Residue replacements in a minibinder against a stress-response A/B barrel protein

The target is a stress-response A/B barrel domain-containing protein from leotiomyceta. Its site is a helical surface of small nonpolar residues mixed with polar and charged ones, and a 90-residue minibinder meets it with helices 1 and 4. All structures and binding outcomes described here are computed predictions, not measurements.

Target sequence: MLRVPKMAPIERITLFKVPKAEDRARILEQYKVLAKTAVKDGKPYILSAAAGESFPDPRNRGFNISVKTTFASMEDMEYYDKECEAHKALKAVAGPAKEDVLTTYFESVL

Starting binder sequence: GLSPEERKALAIRLYAKFVAEAAKEGDPEKSAKSPNFQKLVPVLKQMADSKDREERELALLMAGALSGSGFAGNVGPILEKLEAAAKADQ

Folding the sequences together gives this model.
């Protein structure tokens, strides 16, 4: 019997450097809304999400918001970047507030 | 009237459009005159009175986010109602 291989999810890490505490709070509130509202063709498509203010640590290099999102495929992650209305709203708030952002995505080897 | 699912979908669309407008505008007084915002507030009020817990929870999240973004005067009564309901639900 031939097994169909499962496609590995796409893990995405986004770190923000946001100097003002009130801006950090506003961004995190937008992530709470995003987690409940992000849809593709009317259906939730983000497999999991976590977002929070980073604990203090000199290794943070000043990045003080940490976000992890998981997608079923590269196509869904590209939809998140280019089409998702919930993500557009988040970017509209985060863009002016951030000093820097680091985004990376990968398939886990584990 | 709209179903709970239709009201949630409408709120999601209006919220996303308004947040993007408000971020570009920058002035909360001008932003509050937006048609998207003027339509959104009554929808959140209806969701606050809903028997559907998911509608009440979504309205709480949206009203909270709006309050923290400079629109507290516009959504405060809705937010107070939702916070009281959420505490009672615990």
């Amino acid at each position: 019997m031939l097994r169909v291989p499962k496609m590995a999810p796409i893990e995405r890490i986004t770190l923000f450097k946001v100097p003002k505490a009130e801006d950090r709070a506003r961004i995190l509130e937008q992530y709470k809304v995003l987690a409940k509202t992000a849809v593709k063709d009317g259906k939730p498509y983000i497999l999991s999400a976590a977002a929070g203010e980073s604990f203090p640590d000199p290794r943070n290099r000043g990045f003080n918001i940490s976000v992890k999102t998981t997608f079923a495929s590269m196509e869904d992650m590209e939809y998140y970047d280019k089409e998702c209305e919930a993500h557009k709203a988040l970017k509209a708030v985060a863009g002016p507030a951030k000093e820097d952002v680091l985004t990376t995505y990968f398939e886990s080897v584990l | 009237g709209l179903s709970p699912e239709e009201r949630k979908a409408l709120a999601i669309r209006l919220y996303a459009k308004f947040v993007a407008e408000a971020a570009k505008e920058g002035d909360p007084e001008k932003s509050a005159k937006s048609p998207n915002f003027q339509k959104l507030v009554p929808v959140l009020k209806q969701m606050a009175d809903s028997k559907d817990r998911e509608e009440r929870e979504l309205a709480l999240l949206m009203a909270g986010a709006l309050s923290g973004s400079g629109f507290a005067g516009n959504v405060g009564p809705i937010l107070e109602k939702l916070e009281a309901a959420a505490k009672a639900d615990q």

On binder helix 1, Ile12, Ala16, Val19 and Ala23 initially rest against target Thr37, Glu85, Ala89 and Ala92, respectively, while Tyr15 hydrogen-bonds to target Gln30 and touches Val33. On helix 4, Leu61 lies against target Lys32 and Lys36. Each step alters the parent sequence, meaning the best design so far, and is compared with it.

Step 1. The replacement p.Gly68Val changes a helix 4 glycine that only grazes target Arg26. The variant ranks better and becomes the parent sequence. Val68 sits against target Arg26 and Glu29, with a backbone hydrogen bond to Arg26, and binder Ala65 now meets Glu29. Valine probably supplies packing surface that glycine lacks.

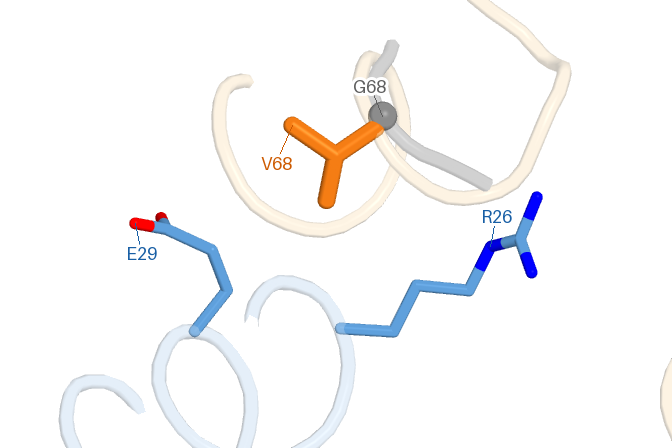
The p.Gly68Val site, with the old residue in gray, the new side chain in orange, and target Arg26 and Glu29 in blue. These views use one predicted model apiece and draw its polar contacts as dashes; the text follows the consensus of the predictions, so the two can differ.

Step 2. On helix 4, p.Ala65Arg replaces the alanine touching target Glu29. It scores far below the parent sequence and is dropped. No reliable binding pose emerges. Although arginine could in principle pair with glutamate, it may be too long for this space.

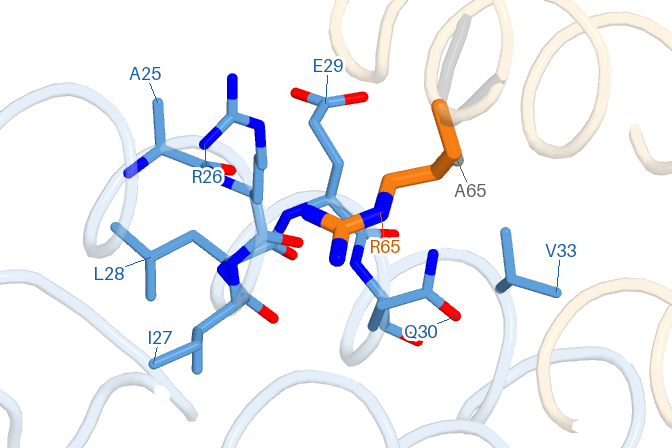
The p.Ala65Arg variant laid onto the earlier pose, near target Arg26, Glu29, Gln30 and Val33.

Step 3. On helix 1, p.Ile12Leu swaps the isoleucine against target Thr37 for its isomer. The ranking is essentially unchanged, and isoleucine stays. Leu12 reaches target Glu85 and Ala86 as well as Thr37, but the wider contact appears to add little.

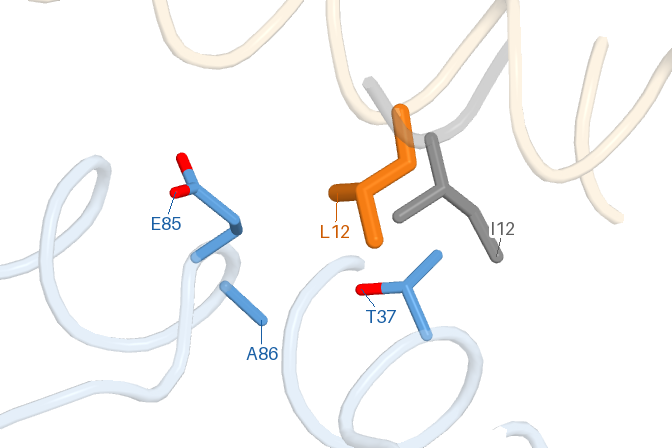
The p.Ile12Leu replacement with target Thr37, Glu85 and Ala86.

Step 4. Next, p.Ala16Leu enlarges the helix 1 residue resting on target Glu85. This is expected to enhance affinity greatly and is carried forward. Leu16 contacts both Glu85 and Ala86 of the target, probably filling space that a methyl group leaves open and burying more nonpolar surface.

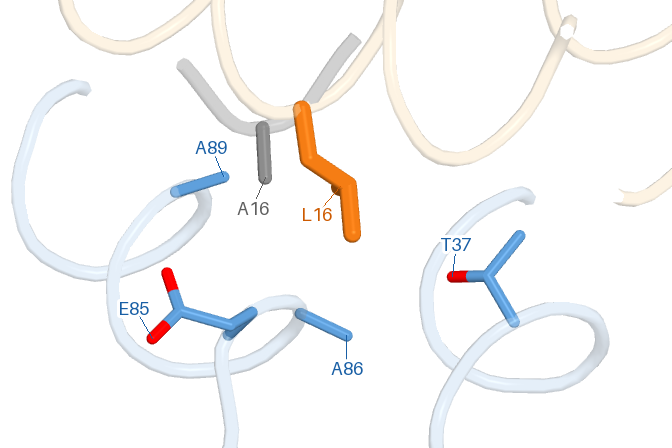
The p.Ala16Leu replacement among target Thr37, Glu85, Ala86 and Ala89.

Step 5. With p.Ile12Thr, the helix 1 residue against target Thr37 becomes smaller and more polar. The variant scores above the parent sequence and takes its place. Thr12 still touches Thr37, and binder Met62 gains contact with target Val33. A smaller residue may let the helices settle differently, though the local contact alone does not explain the gain.

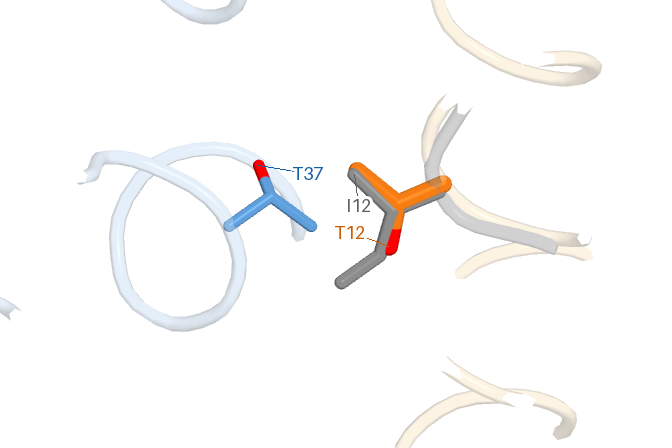
The p.Ile12Thr replacement beside target Thr37.

Step 6. Farther along helix 1, p.Ala23Leu replaces the alanine lying on target Ala92. A large reduction in affinity is expected, so alanine stays. Leu23 touches only the same partner, suggesting that the extra bulk is hard to accommodate. Binder Val68 regains its backbone hydrogen bond to target Arg26, a bond that comes and goes between models.

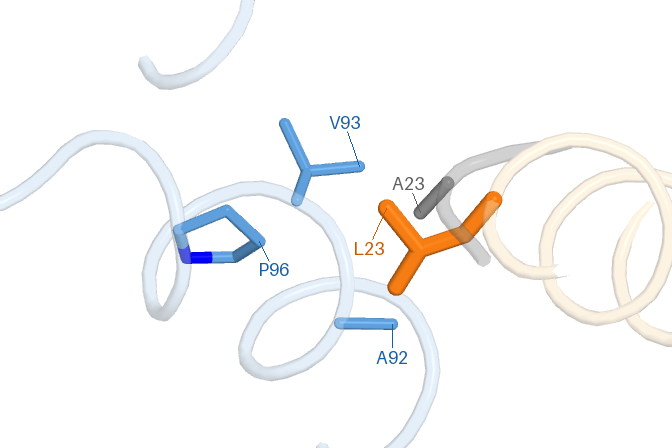
The p.Ala23Leu replacement with target Ala92, Val93 and Pro96.

Step 7. This step combines p.Ala23Arg, at the helix 1 contact with target Ala92, and p.Gly64Lys, where helix 4 brushes target Glu29. The pair ranks far worse and is discarded. Arg23 reaches target Ala92 and Pro96, Lys64 still hardly meets Glu29, and the binder's Val68 backbone bond reappears. Crowding at position 23 would agree with step 6, but the two replacements cannot be separated.

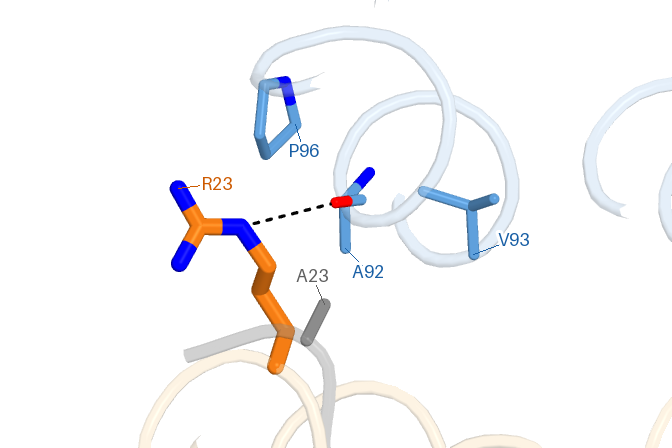
The p.Ala23Arg replacement with target Ala92, Val93 and Pro96.

Step 8. Here p.Gly26Lys, in a binder loop without lasting target contact, accompanies p.Ala65Phe, at the helix 4 contact with target Glu29. The variant scores far below the parent sequence, and neither is kept. Lys26 remains uninvolved, while Phe65 touches target Arg26, Glu29, Gln30 and Val93. Binder Tyr15 adds packing against Gln30, and binder Val68 and Ser69 form backbone hydrogen bonds to Arg26. Despite these contacts, the ring may be too bulky, or the loop may need glycine's flexibility.

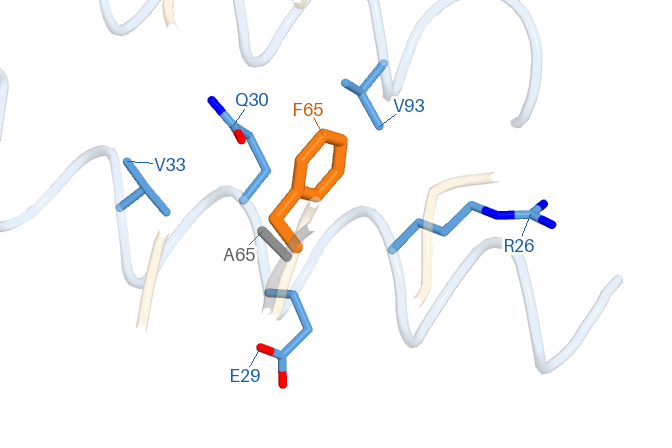
The p.Ala65Phe replacement among target Arg26, Glu29, Gln30, Val33 and Val93.

Step 9. On helix 1, p.Ala20Trp puts a large ring where alanine skims target Ala92. The design ranks about level and is not adopted. Trp20 makes only glancing contact with target Lys88 and Ala92, so it probably buries little surface.

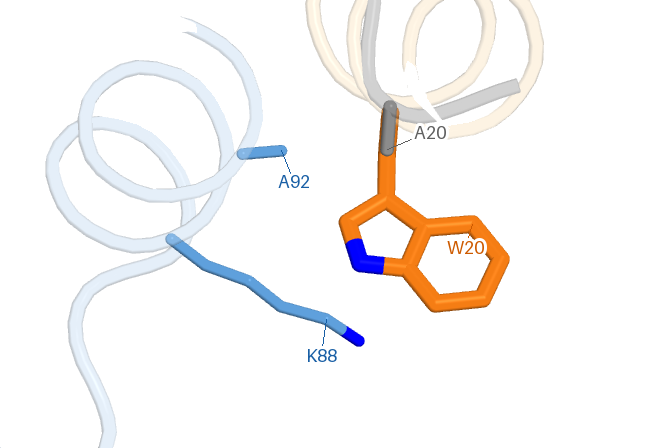
The p.Ala20Trp replacement near target Lys88 and Ala92.

Step 10. The helix 4 replacement p.Ala65Arg recurs at the contact with target Glu29, now in a binder carrying Thr12 and Leu16. It again ranks far worse and is set aside. The binder cannot be placed with confidence, suggesting that the helix 1 changes make no room for arginine.

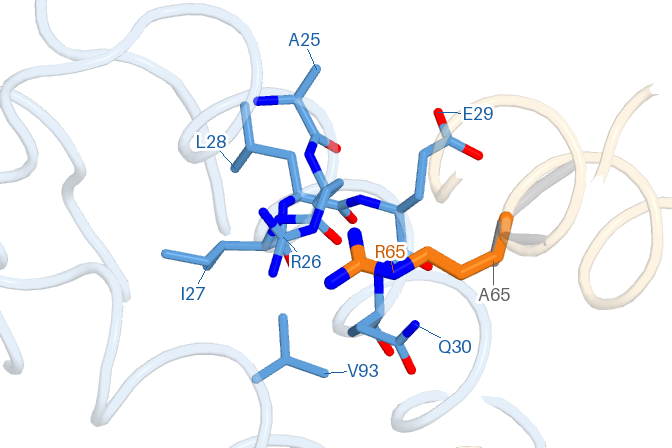
The p.Ala65Arg variant laid onto the earlier pose, near target Arg26, Glu29, Gln30 and Val93.

Step 11. In helix 1, p.Leu16Met replaces a leucine that by now touches target Glu85, Ala86 and Ala89, while in helix 4, p.Val68Ala trims the contact with target Arg26 and Glu29. Together they are expected to reduce affinity and are not retained. Met16 keeps Ala86 but trades its other partners for target Thr37, and Ala68 keeps the same neighbors. Looser packing at either position could be responsible.

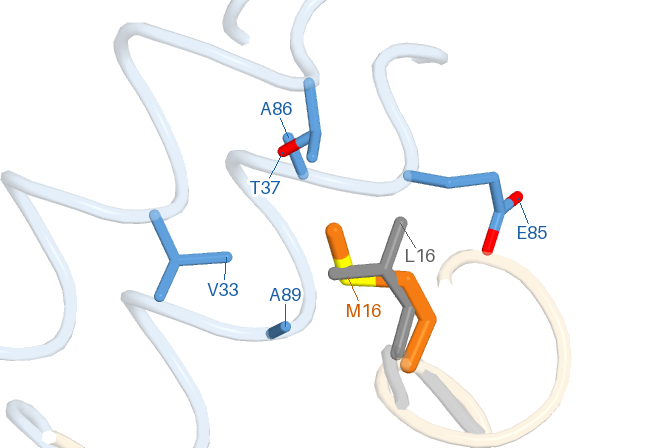
The p.Leu16Met replacement among target Val33, Thr37, Glu85, Ala86 and Ala89.

Step 12. With p.Leu16Tyr, an aromatic residue replaces the helix 1 leucine against target Glu85, Ala86 and Ala89. It scores below the parent sequence, so leucine remains. Tyr16 touches target Thr37, Ala86 and Ala89 and hydrogen-bonds to Thr37, but loses Glu85. Binder Glu57 gains a salt bridge to target Lys36, and the Val68 backbone bond returns. These polar gains apparently fail to offset a poorer fit of the rigid ring.

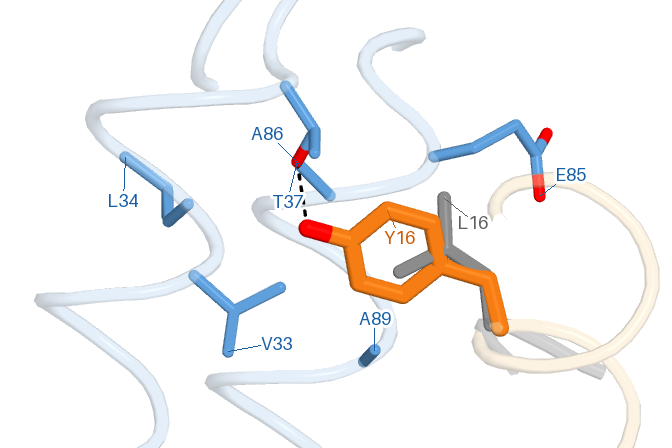
The p.Leu16Tyr replacement among target Thr37, Glu85, Ala86 and Ala89.

Step 13. Two helix 1 replacements come together: p.Tyr15His, where tyrosine hydrogen-bonds to target Gln30 and touches Val33, and p.Ala20Val, where alanine grazes target Ala92. The pair ranks better, and both enter the parent sequence. His15 preserves tyrosine's interactions, and Val20 rests on target Ala89. Binder Val19 gains contact with Gln30, and the Val68 backbone bond is restored. The smaller ring, the added nonpolar contact or both may improve the fit.

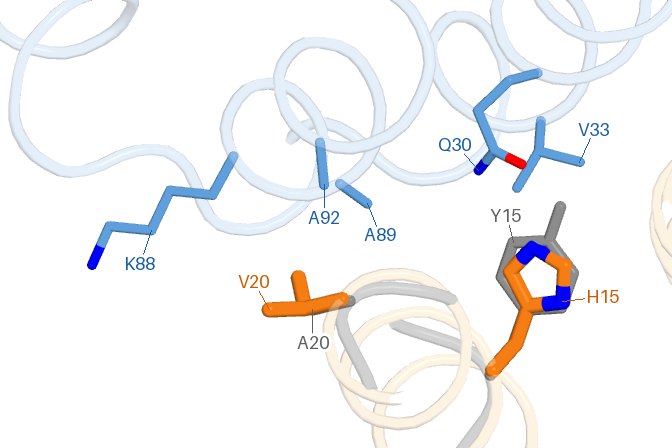
The p.Tyr15His and p.Ala20Val replacements with target Gln30, Val33, Lys88, Ala89 and Ala92.

Step 14. On helix 4, p.Leu61Met alters the residue lying against target Lys32 and Lys36. Predicted affinity is about the same, and leucine is kept. Met61 adds target Val33, while binder Leu58 touches Lys36 and binder Glu57 forms a salt bridge with it. Either side chain seems able to cover the lysines' hydrocarbon stems.

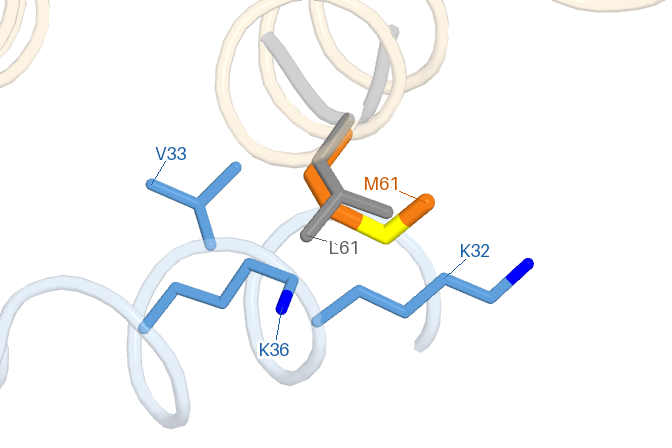
The p.Leu61Met replacement with target Lys32, Val33 and Lys36.

Step 15. The replacement p.Glu57Asp shortens a helix 4 residue that has no consistent target partner. It scores level with the parent sequence and is not taken up. Asp57 also lacks a partner and keeps the negative charge, which probably explains the neutral result.

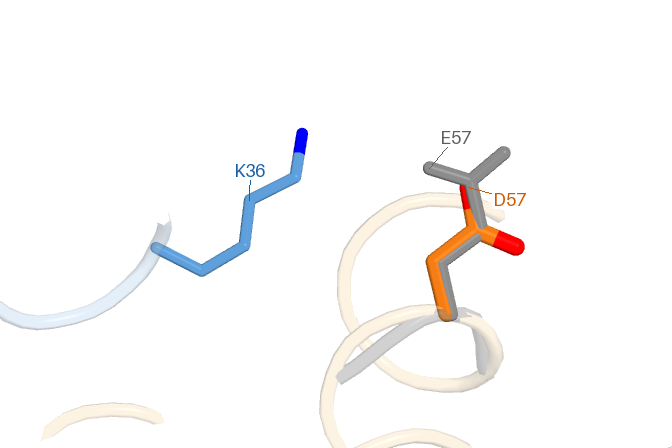
The p.Glu57Asp replacement with target Lys36.

Step 16. On helix 1, p.Thr12His changes the contact with target Thr37, and p.Val19His changes that with target Gln30 and Ala89. The variant ranks far worse and is rejected. No dependable pose is available to interpret, but either ring might crowd a position previously held by a compact, branched residue.

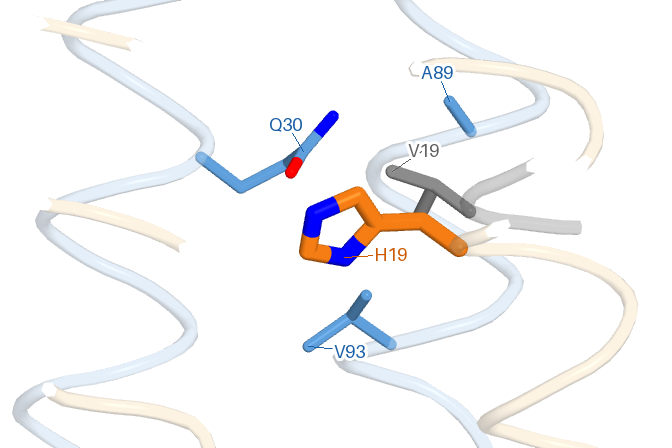
The p.Val19His replacement with target Gln30, Ala89 and Val93.

The best design is that of step 13, carrying p.Ile12Thr, p.Tyr15His, p.Ala16Leu, p.Ala20Val and p.Gly68Val. It ranks far better than the start, and its interface is predicted with confidence.

Final binder sequence: GLSPEERKALATRLHLKFVVEAAKEGDPEKSAKSPNFQKLVPVLKQMADSKDREERELALLMAGALSVSGFAGNVGPILEKLEAAAKADQ

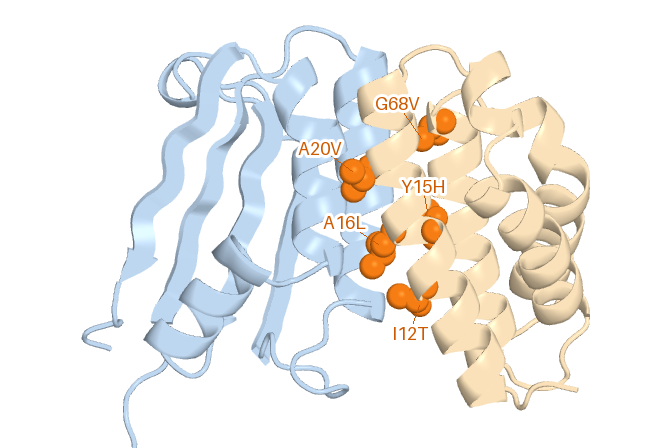
The final complex, with the target in pale blue, the binder in pale orange and side chains that differ from the start as orange spheres.

The predictions favor a close fit of small and medium side chains. On binder helix 1, they prefer leucine at 16 against target Glu85, Ala86 and Ala89, and threonine at 12 against target Thr37. Histidine at 15, hydrogen-bonded to target Gln30, and valine at 20, against target Ala89, are supported as a pair, while binder Val19 and Ala23 complete this face. On helix 4, the predictions favor valine at 68 against target Arg26 and Glu29, alanine at 65, and leucine or methionine at 61 across target Lys32 and Lys36, with binder Met62 covering target Val33.

They disfavor bulky residues at binder positions 23 and 65, tyrosine in place of Leu16, and histidines at 12 and 19 together. Additional contacts, even hydrogen bonds and salt bridges, do not by themselves signal higher predicted affinity for this target.